Engineer: The target is a bacterial GIY-YIG domain-containing protein.

Target sequence: MRLTDTQTATVYQLDILLTAEARITVGRLGEFLFPAGRYVYTGSARRKLDARIRRHLSRNKKLRWHIDYLLMVGAAEVVGVRLFEDGECAVNQATEGIVVAPGFGASDCRRGCGSHLKFSGHWHQF

Starting minibinder sequence: QELTFSFEGPGFLKSLRLFERFIEKFERATKSKKAKRELRRYFKRVKRERTLKAFKDAFMLFFSYVLAMQ

Backbone model:
């Protein structure tokens, strides 16, 4: 049974706010400096997209994907979710921003994206 | 085609209206009175408090119920 239009989407973006600069070791990818600011992460799930998104919004999880290392930082917060029917790489390539961690979320990428995490602007604490 | 849910900021109210439409579709599809009641309670909290935490909690609950129907 189809409940919402979200049942056909397999691609998502997380809008992430990092309120303090963080040096993070991202699994086996390496250690990177993440400036305070806004990030967009593009991912996909062919099955159980709803479970994947719910997992990203939870802090009660084991570290598995590159994105987990970022989201478990205390200064990191998911501030939005976007859903797409387009392909993951197409969505990522259409997303503007700077690559701060080459290879991030791109282990299976065959389109030369470089990273599926984009830094889109600095955040200023007042 | 893009669906956007902003848990804070200028898009919050637009996202809340979009989320309510998804809740209504779920209510028409489910036979669970408990799920309808609980989801509406969480949604009322989002409308009352207008916080990121309240919206994220309702969003997670909604997707938990959608997943359970599959």
């Amino acid at each position: 049974m189809r409940l919402t239009d979200t049942q056909t989407a397999t691609v998502y973006q997380l809008d992430i706010l990092l309120t303090a600069e963080a040096r993070i070791t991202v699994g086996r990818l390496g250690e990177f400096l993440f400036p305070a600011g806004r990030y967009v992460y593009t991912g996909s799930a062919r099955r159980k997209l709803d479970a994947r998104i719910r997992r990203h919004l939870s802090r009660n999880k084991k570290l598995r994907w590159h994105i987990d290392y970022l989201l478990m930082v205390g200064a990191a917060e998911v501030v939005g979710v976007r859903l797409f029917e387009d392909g993951e790489c197409a969505v990522n390539q259409a997303t503007e921003g700077i690559v701060v961690a080459p290879g991030f979320g791109a282990s299976d990428c065959r389109r030369g994206c470089g990273s599926h995490l984009k830094f889109s602007g600095h955040w200023h604490q007042f | 085609q893009e669906l956007t849910f902003s848990f804070e900021g200028p898009g919050f109210l637009k996202s809340l209206r979009l989320f309510e439409r998804f809740i209504e579709k779920f209510e028409r599809a489910t036979k669970s009175k408990k799920a309808k009641r609980e989801l509406r309670r969480y949604f009322k909290r989002v409308k009352r408090e207008r916080t990121l935490k309240a919206f994220k909690d309702a969003f997670m609950l909604f997707f938990s119920y959608v997943l359970a129907m599959q």

Analyst: All structures and binding effects here are model predictions, not experimental findings.

Engineer: The first trial is E8K in the binder. Would it bind more weakly or more strongly than our baseline, the starting design?

Analyst: More weakly, the prediction says. Binder loop residue E8 forms a salt bridge with target R38 and rests against target V79. Lysine keeps the V79 contact but loses the bridge, and a positive charge probably sits poorly beside the arginine.

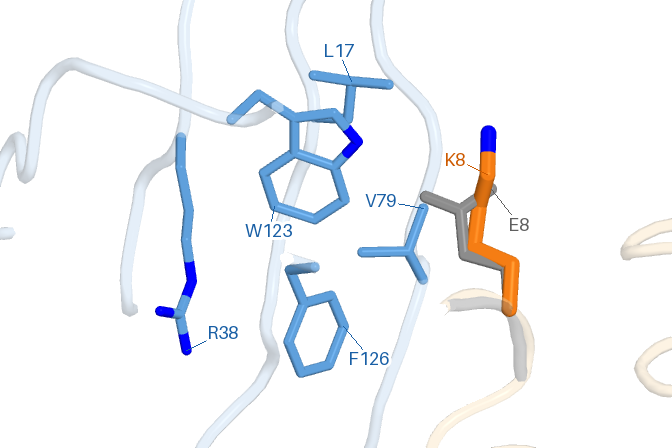
E8K, with the old side chain in gray, the new one in orange, and target residues, including R38 and V79, in blue. These views use one predicted model apiece and draw its polar contacts as dashes; the description keeps to bonds found in a majority of the models.

Engineer: Assuming K25F were built, would it beat the baseline?

Analyst: Probably not; it is predicted to fall far short. K25, in the binder's first helix, only grazes target L3 and D5, yet with phenylalanine no reliable bound arrangement emerges. Such light contacts don't explain so large a drop.

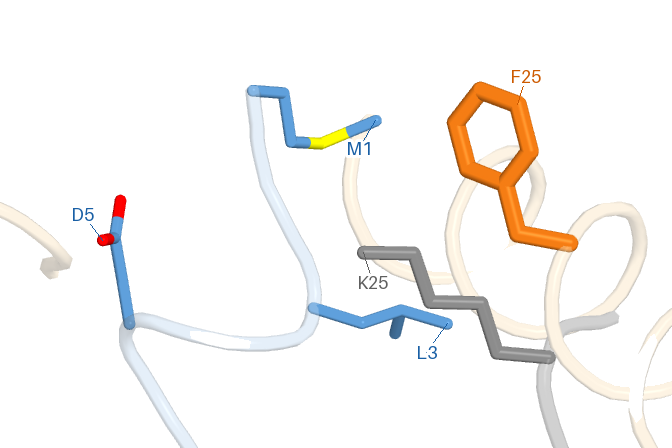
K25F beside target M1, L3 and D5.

Engineer: Were the binder to carry V66W, how would it fare?

Analyst: Likely worse. In the third helix, valine brushes target L3 and D50, whereas tryptophan lies against target L3 and T6. The pose shifts: binder K56, M60 and F63 gain contacts, but binder L52, F59 and L67 lose target V79, L57 and A51, respectively. Accommodating the bulky ring may cost more than it adds.

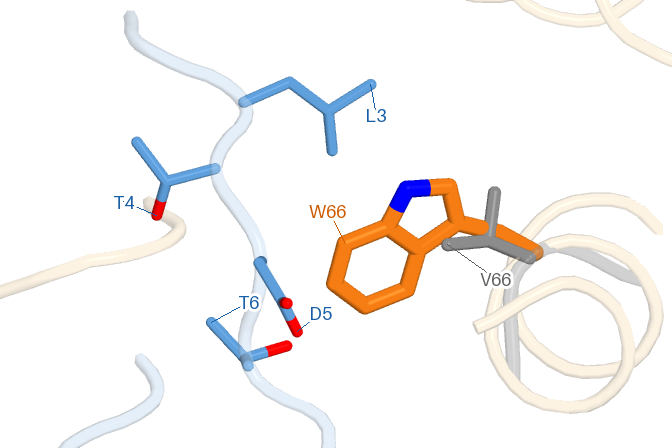
V66W near target L3 and T6, with the old binder overlaid on the new pose.

Engineer: Would F59I weaken binding or strengthen it?

Analyst: Weaken it greatly, by prediction. F59, in the binder's third helix, nestles against target L57 and V81, and the isoleucine variant has no dependable pose. A shorter, branched side chain probably cannot span that hydrophobic patch.

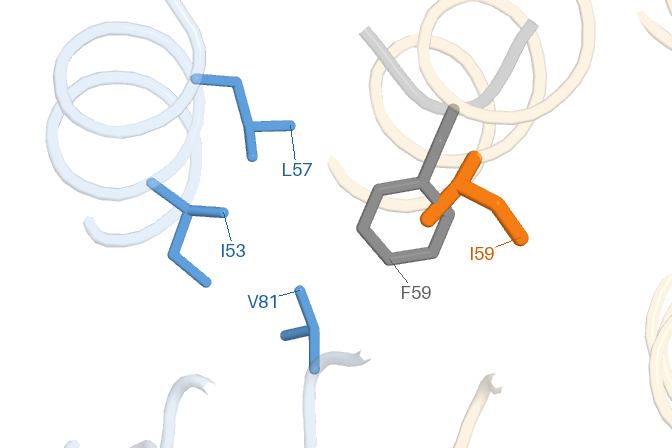
F59I with target I53, L57 and V81.

Engineer: If L67E were made, would it outdo the baseline?

Analyst: Most likely, yes. Leucine, late in the third helix, touches target A51. Glutamate preserves that contact and adds a salt bridge to target R54, which plausibly accounts for the gain. L67E joins the baseline.

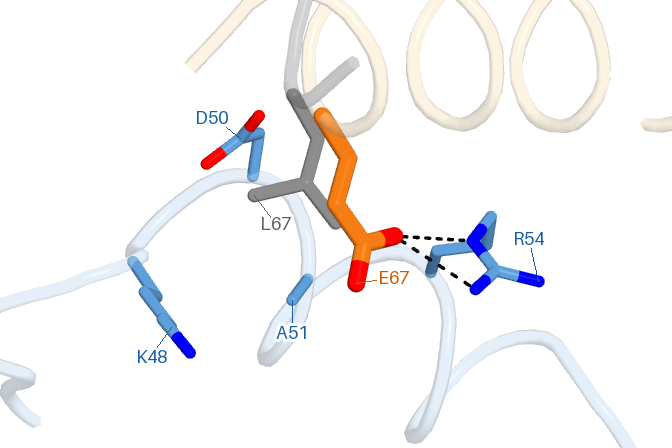
L67E with target K48, D50, A51 and R54.

Engineer: How would the binder fare with E8G and R41K together?

Analyst: Likely worse than the baseline. Glycine gives up the salt bridge to target R38 and most of the contact with target V79. Binder position 41, in the second helix, has no lasting target contact either way. E8G is the likelier cause, though this trial doesn't separate the edits.

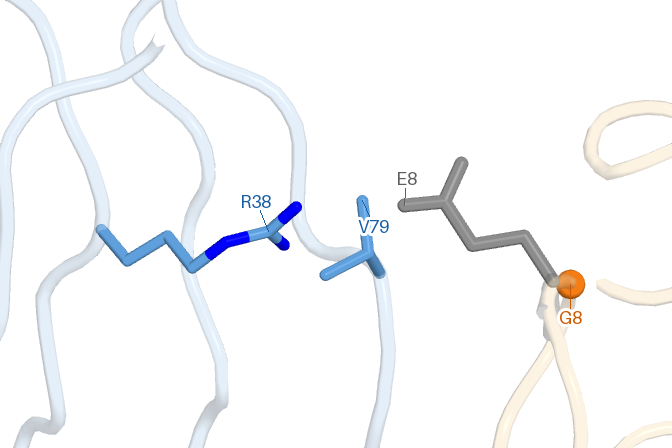
E8G beside target R38 and V79.

Engineer: Would K56T bind more weakly or more tightly?

Analyst: Weaker binding is expected. From the third helix, K56 pairs with the negative charge of target E77 and hydrogen-bonds to the backbone of target V78. Threonine, short and neutral, loses both and only skims V78.

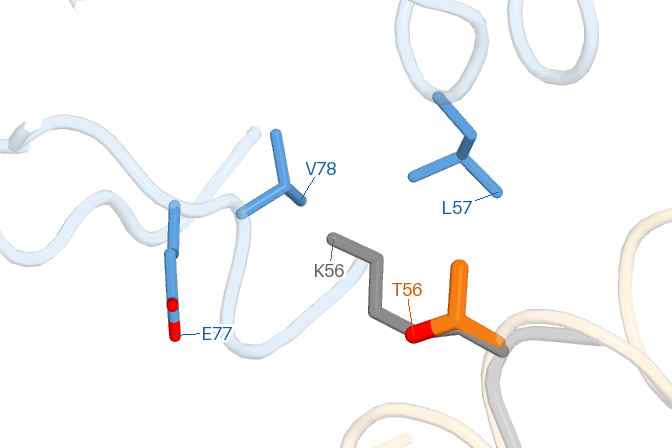
K56T with target L57, E77 and V78.

Engineer: Supposing E67R were built, would it surpass the baseline?

Analyst: Probably not; it would fall short. Arginine trades the target A51 contact and R54 bridge for hydrogen bonds to the backbone of target T6, Q7 and A9, plus packing against target Q7, L49 and D50. Contacts shift elsewhere too, with binder K25 losing a salt bridge to target D5. Reversing the charge near R54 seems to encourage a poorer fit, so E67 stays.

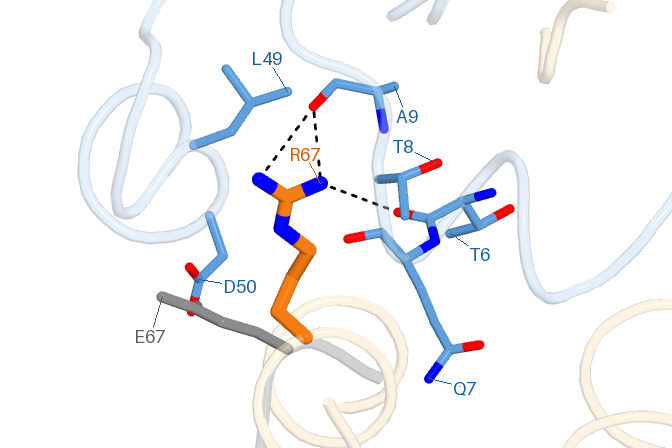
E67R near target T6, Q7, A9 and D50, with the old binder overlaid on the new pose.

Engineer: Were the binder to carry F22Q, how would it compare?

Analyst: Likely better. In the baseline, this first-helix phenylalanine leans on target L3. Glutamine instead hydrogen-bonds to target D5, including its backbone, and sits against target D5 and T6. Binder L3 also gains contact with both, and binder F5 with T6. A polar amide appears to suit this polar stretch, and F22Q is carried forward.

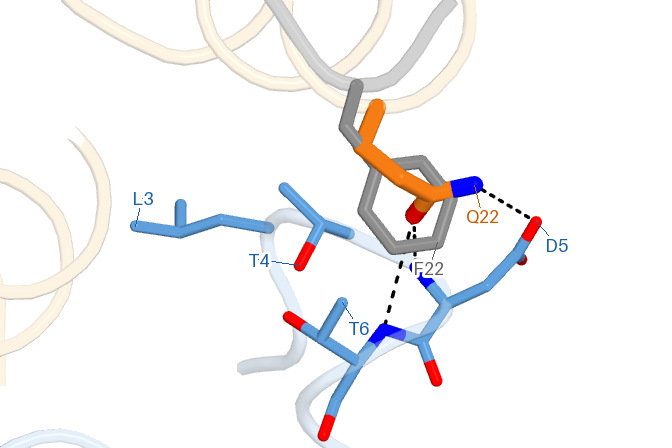
F22Q with target L3, T4, D5 and T6.

Engineer: Would F5L with M60E bind more weakly or more strongly?

Analyst: Far more weakly, according to the prediction. Binder strand residue F5 pairs its backbone with target V81 and touches target T6, while binder M60, in the third helix, covers target R54, L57 and S58. The variant finds no convincing placement. Losing the ring or putting a charge beside L57 could each be responsible.

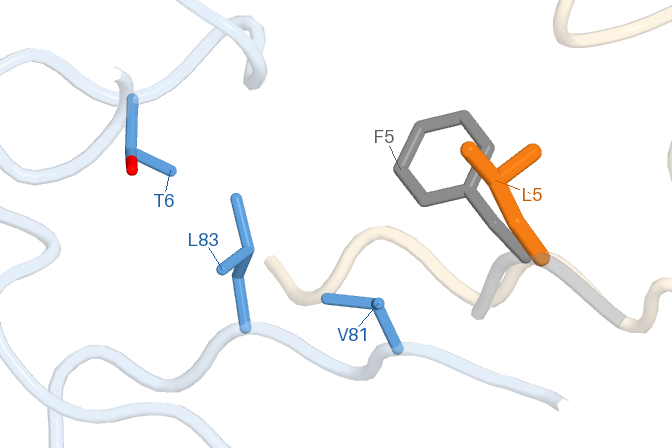
F5L with target T6, V81 and L83.

Engineer: Assuming L52Y were made, would it come out ahead?

Analyst: Probably not; it would trail the baseline. This third-helix leucine contacts target E77 and V79, and tyrosine retains only E77. Binder F7 and K56 also lose their hold on target V78, although K56 picks up target L57. The larger ring may disturb its neighbors.

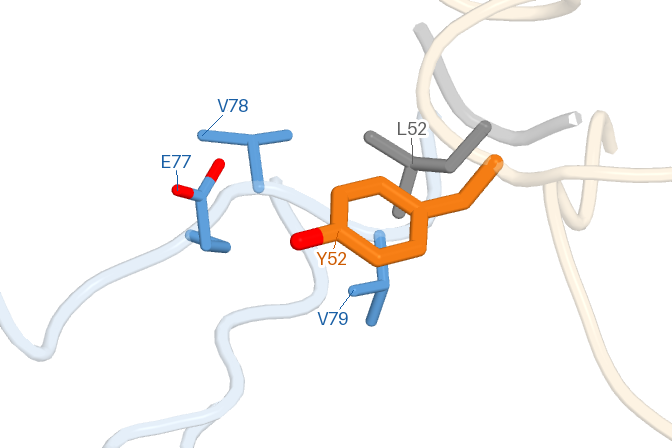
L52Y beside target E77, V78 and V79.

Engineer: How would a binder carrying K56W and M69V do?

Analyst: Likely much worse. In the baseline, binder K56 engages target E77 and V78, and binder M69 meets target L3. With both edits, the binder cannot be placed reliably. Losing the lysine's salt bridge would fit the K56T result, but neither edit is isolated here.

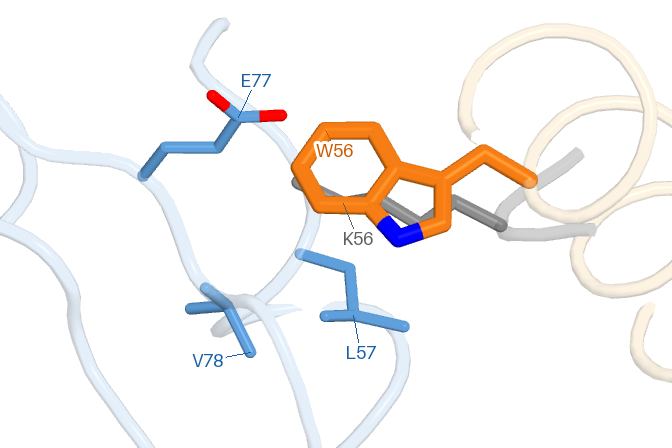
K56W with target L57, E77 and V78.

Engineer: Would M69I alone make binding weaker or stronger?

Analyst: Probably neither; the predictions are roughly equal. At the end of the third helix, both side chains rest on target L3, so either hydrophobic residue seems adequate. The baseline keeps methionine.

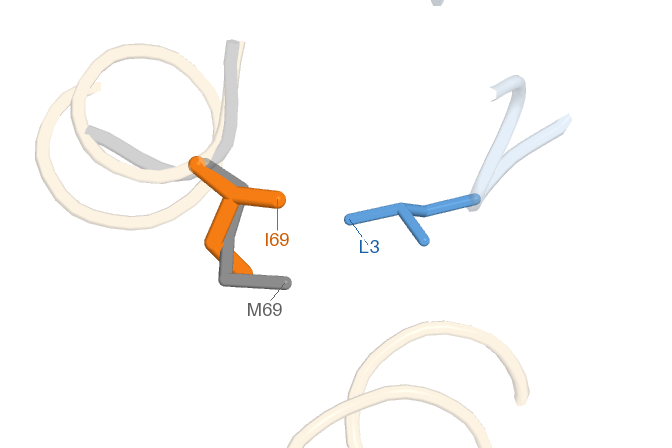
M69I beside target L3.

Engineer: If E67R were built with Q22 now in the binder, would it beat the baseline?

Analyst: Probably not; it again falls short. Arginine abandons target A51, the R54 bridge and a backbone hydrogen bond with target D50, reaching toward target T6, Q7 and A9 as before. Binder Q22 also loses its bond to the backbone of target D5. The new contacts apparently don't repay those losses.

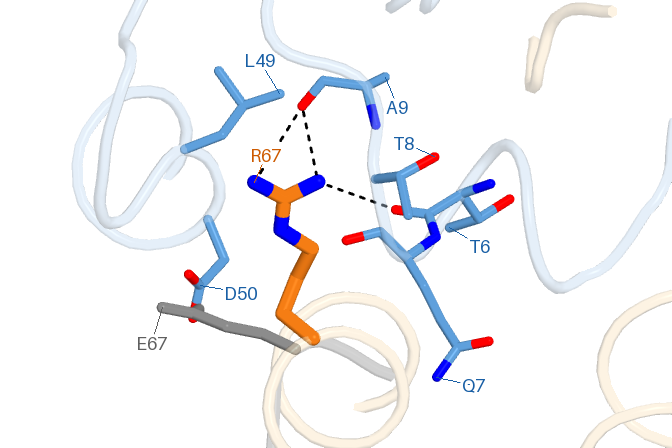
E67R with target T6, Q7, A9 and L49, the old binder superimposed on the new pose.

Engineer: Were the binder to carry E2F and F62T, where would it stand?

Analyst: Likely far below the baseline. Binder strand residue E2 lies against target F84, and binder F62, in the third helix, against target T4. No trustworthy complex emerges after the edits, and their separate effects can't be told apart.

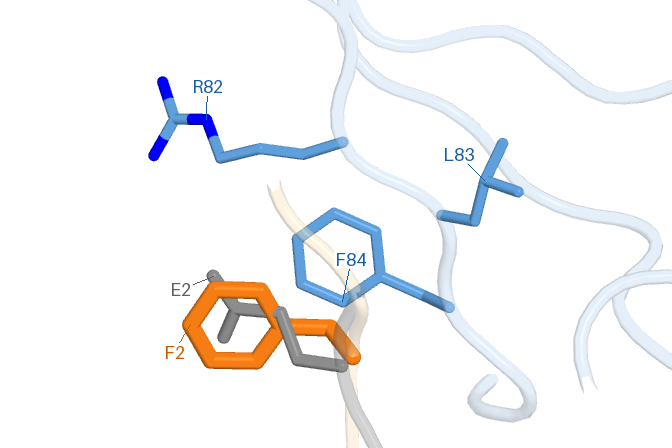
E2F with target R82, L83 and F84.

Engineer: Would F5Y loosen binding or tighten it?

Analyst: It is predicted to loosen it. Tyrosine maintains the backbone pairing with target V81 but loses contact with target T6. The added hydroxyl may be hard to accommodate there.

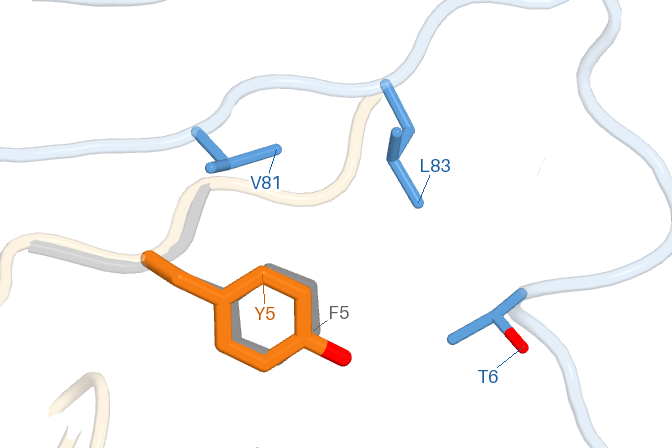
F5Y with target T6, V81 and L83.

Engineer: Assuming the binder had L3V, would it improve on the baseline?

Analyst: Probably not; it would do worse. Valine keeps the strand's backbone bond to target L83 but gives up leucine's packing against target D5, T6 and L83. Binder Q22 and K25 also lose packing with target T6 and T4, respectively. Leucine's extra reach seems to matter.

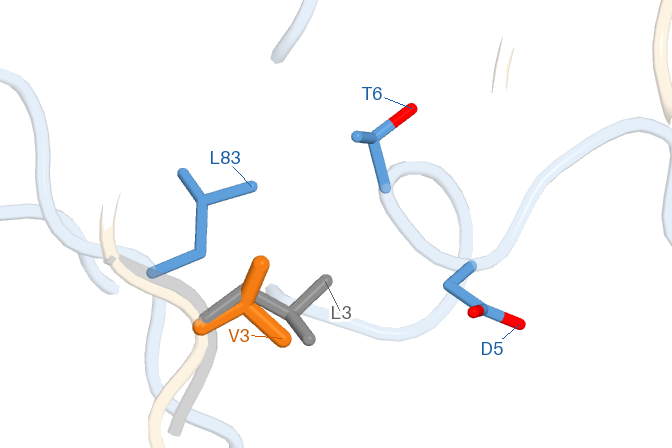
Binder edit L3V with target D5, T6 and L83.

Engineer: How would the binder fare with E2Q and F63L?

Analyst: Likely better than the baseline. Glutamine touches target F84 just as glutamate does. In the third helix, leucine keeps target D50 and I53 while exchanging target T6 for R54. That may be a snugger fit, but neither edit can be credited alone. Both are kept.

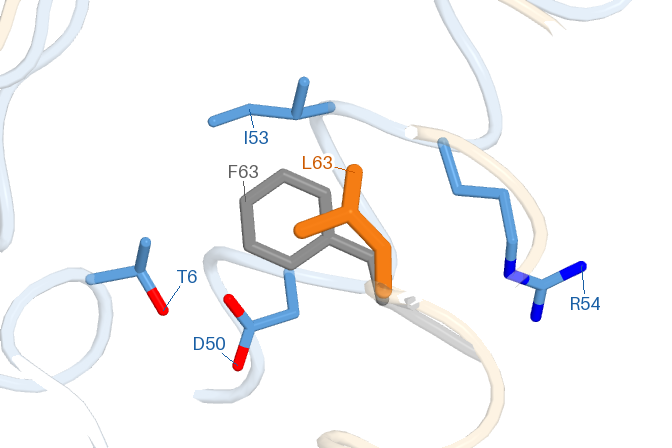
F63L with target T6, D50, I53 and R54.

Engineer: Which design ranks highest overall?

Analyst: The one carrying E2Q, F22Q, F63L and L67E, which is predicted to bind far better than the start.

Its sequence: QQLTFSFEGPGFLKSLRLFERQIEKFERATKSKKAKRELRRYFKRVKRERTLKAFKDAFMLFLSYVEAMQ

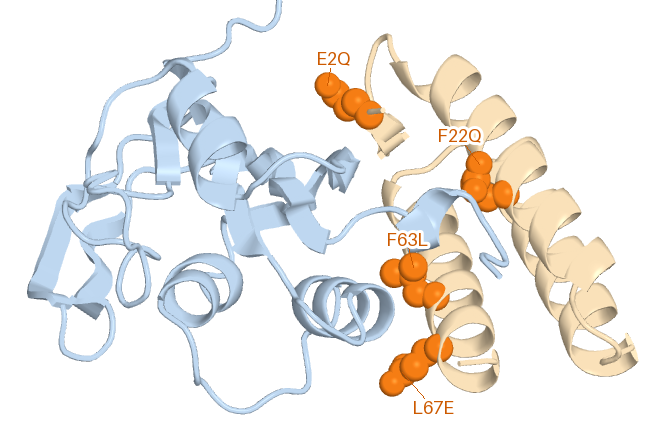
The whole final complex, with the target pale blue, the binder pale orange, and side chains that differ from the start as orange spheres.

Engineer: What does this target want from a binder?

Analyst: The predictions favor backbone pairing of binder L3, F5 and F7 with target L83, V81 and V79, with leucine preferred to valine at 3 and phenylalanine to tyrosine at 5. Alongside, binder L52, F59, M60 and L63 supply hydrophobic packing across target V79, V81, L57 and I53.

Around that core, they favor complementary charges: binder E8 for target R38, binder K56 for target E77, and binder E67 for target R54. Target D5 is well served by a hydrogen-bonding glutamine at binder position 22 and a lysine at 25.

They argue against removing or reversing those binder charges, replacing the ring at 59 with isoleucine, or putting bulky aromatics at 25, 52 or 66, where even a new contact can come at the expense of established ones.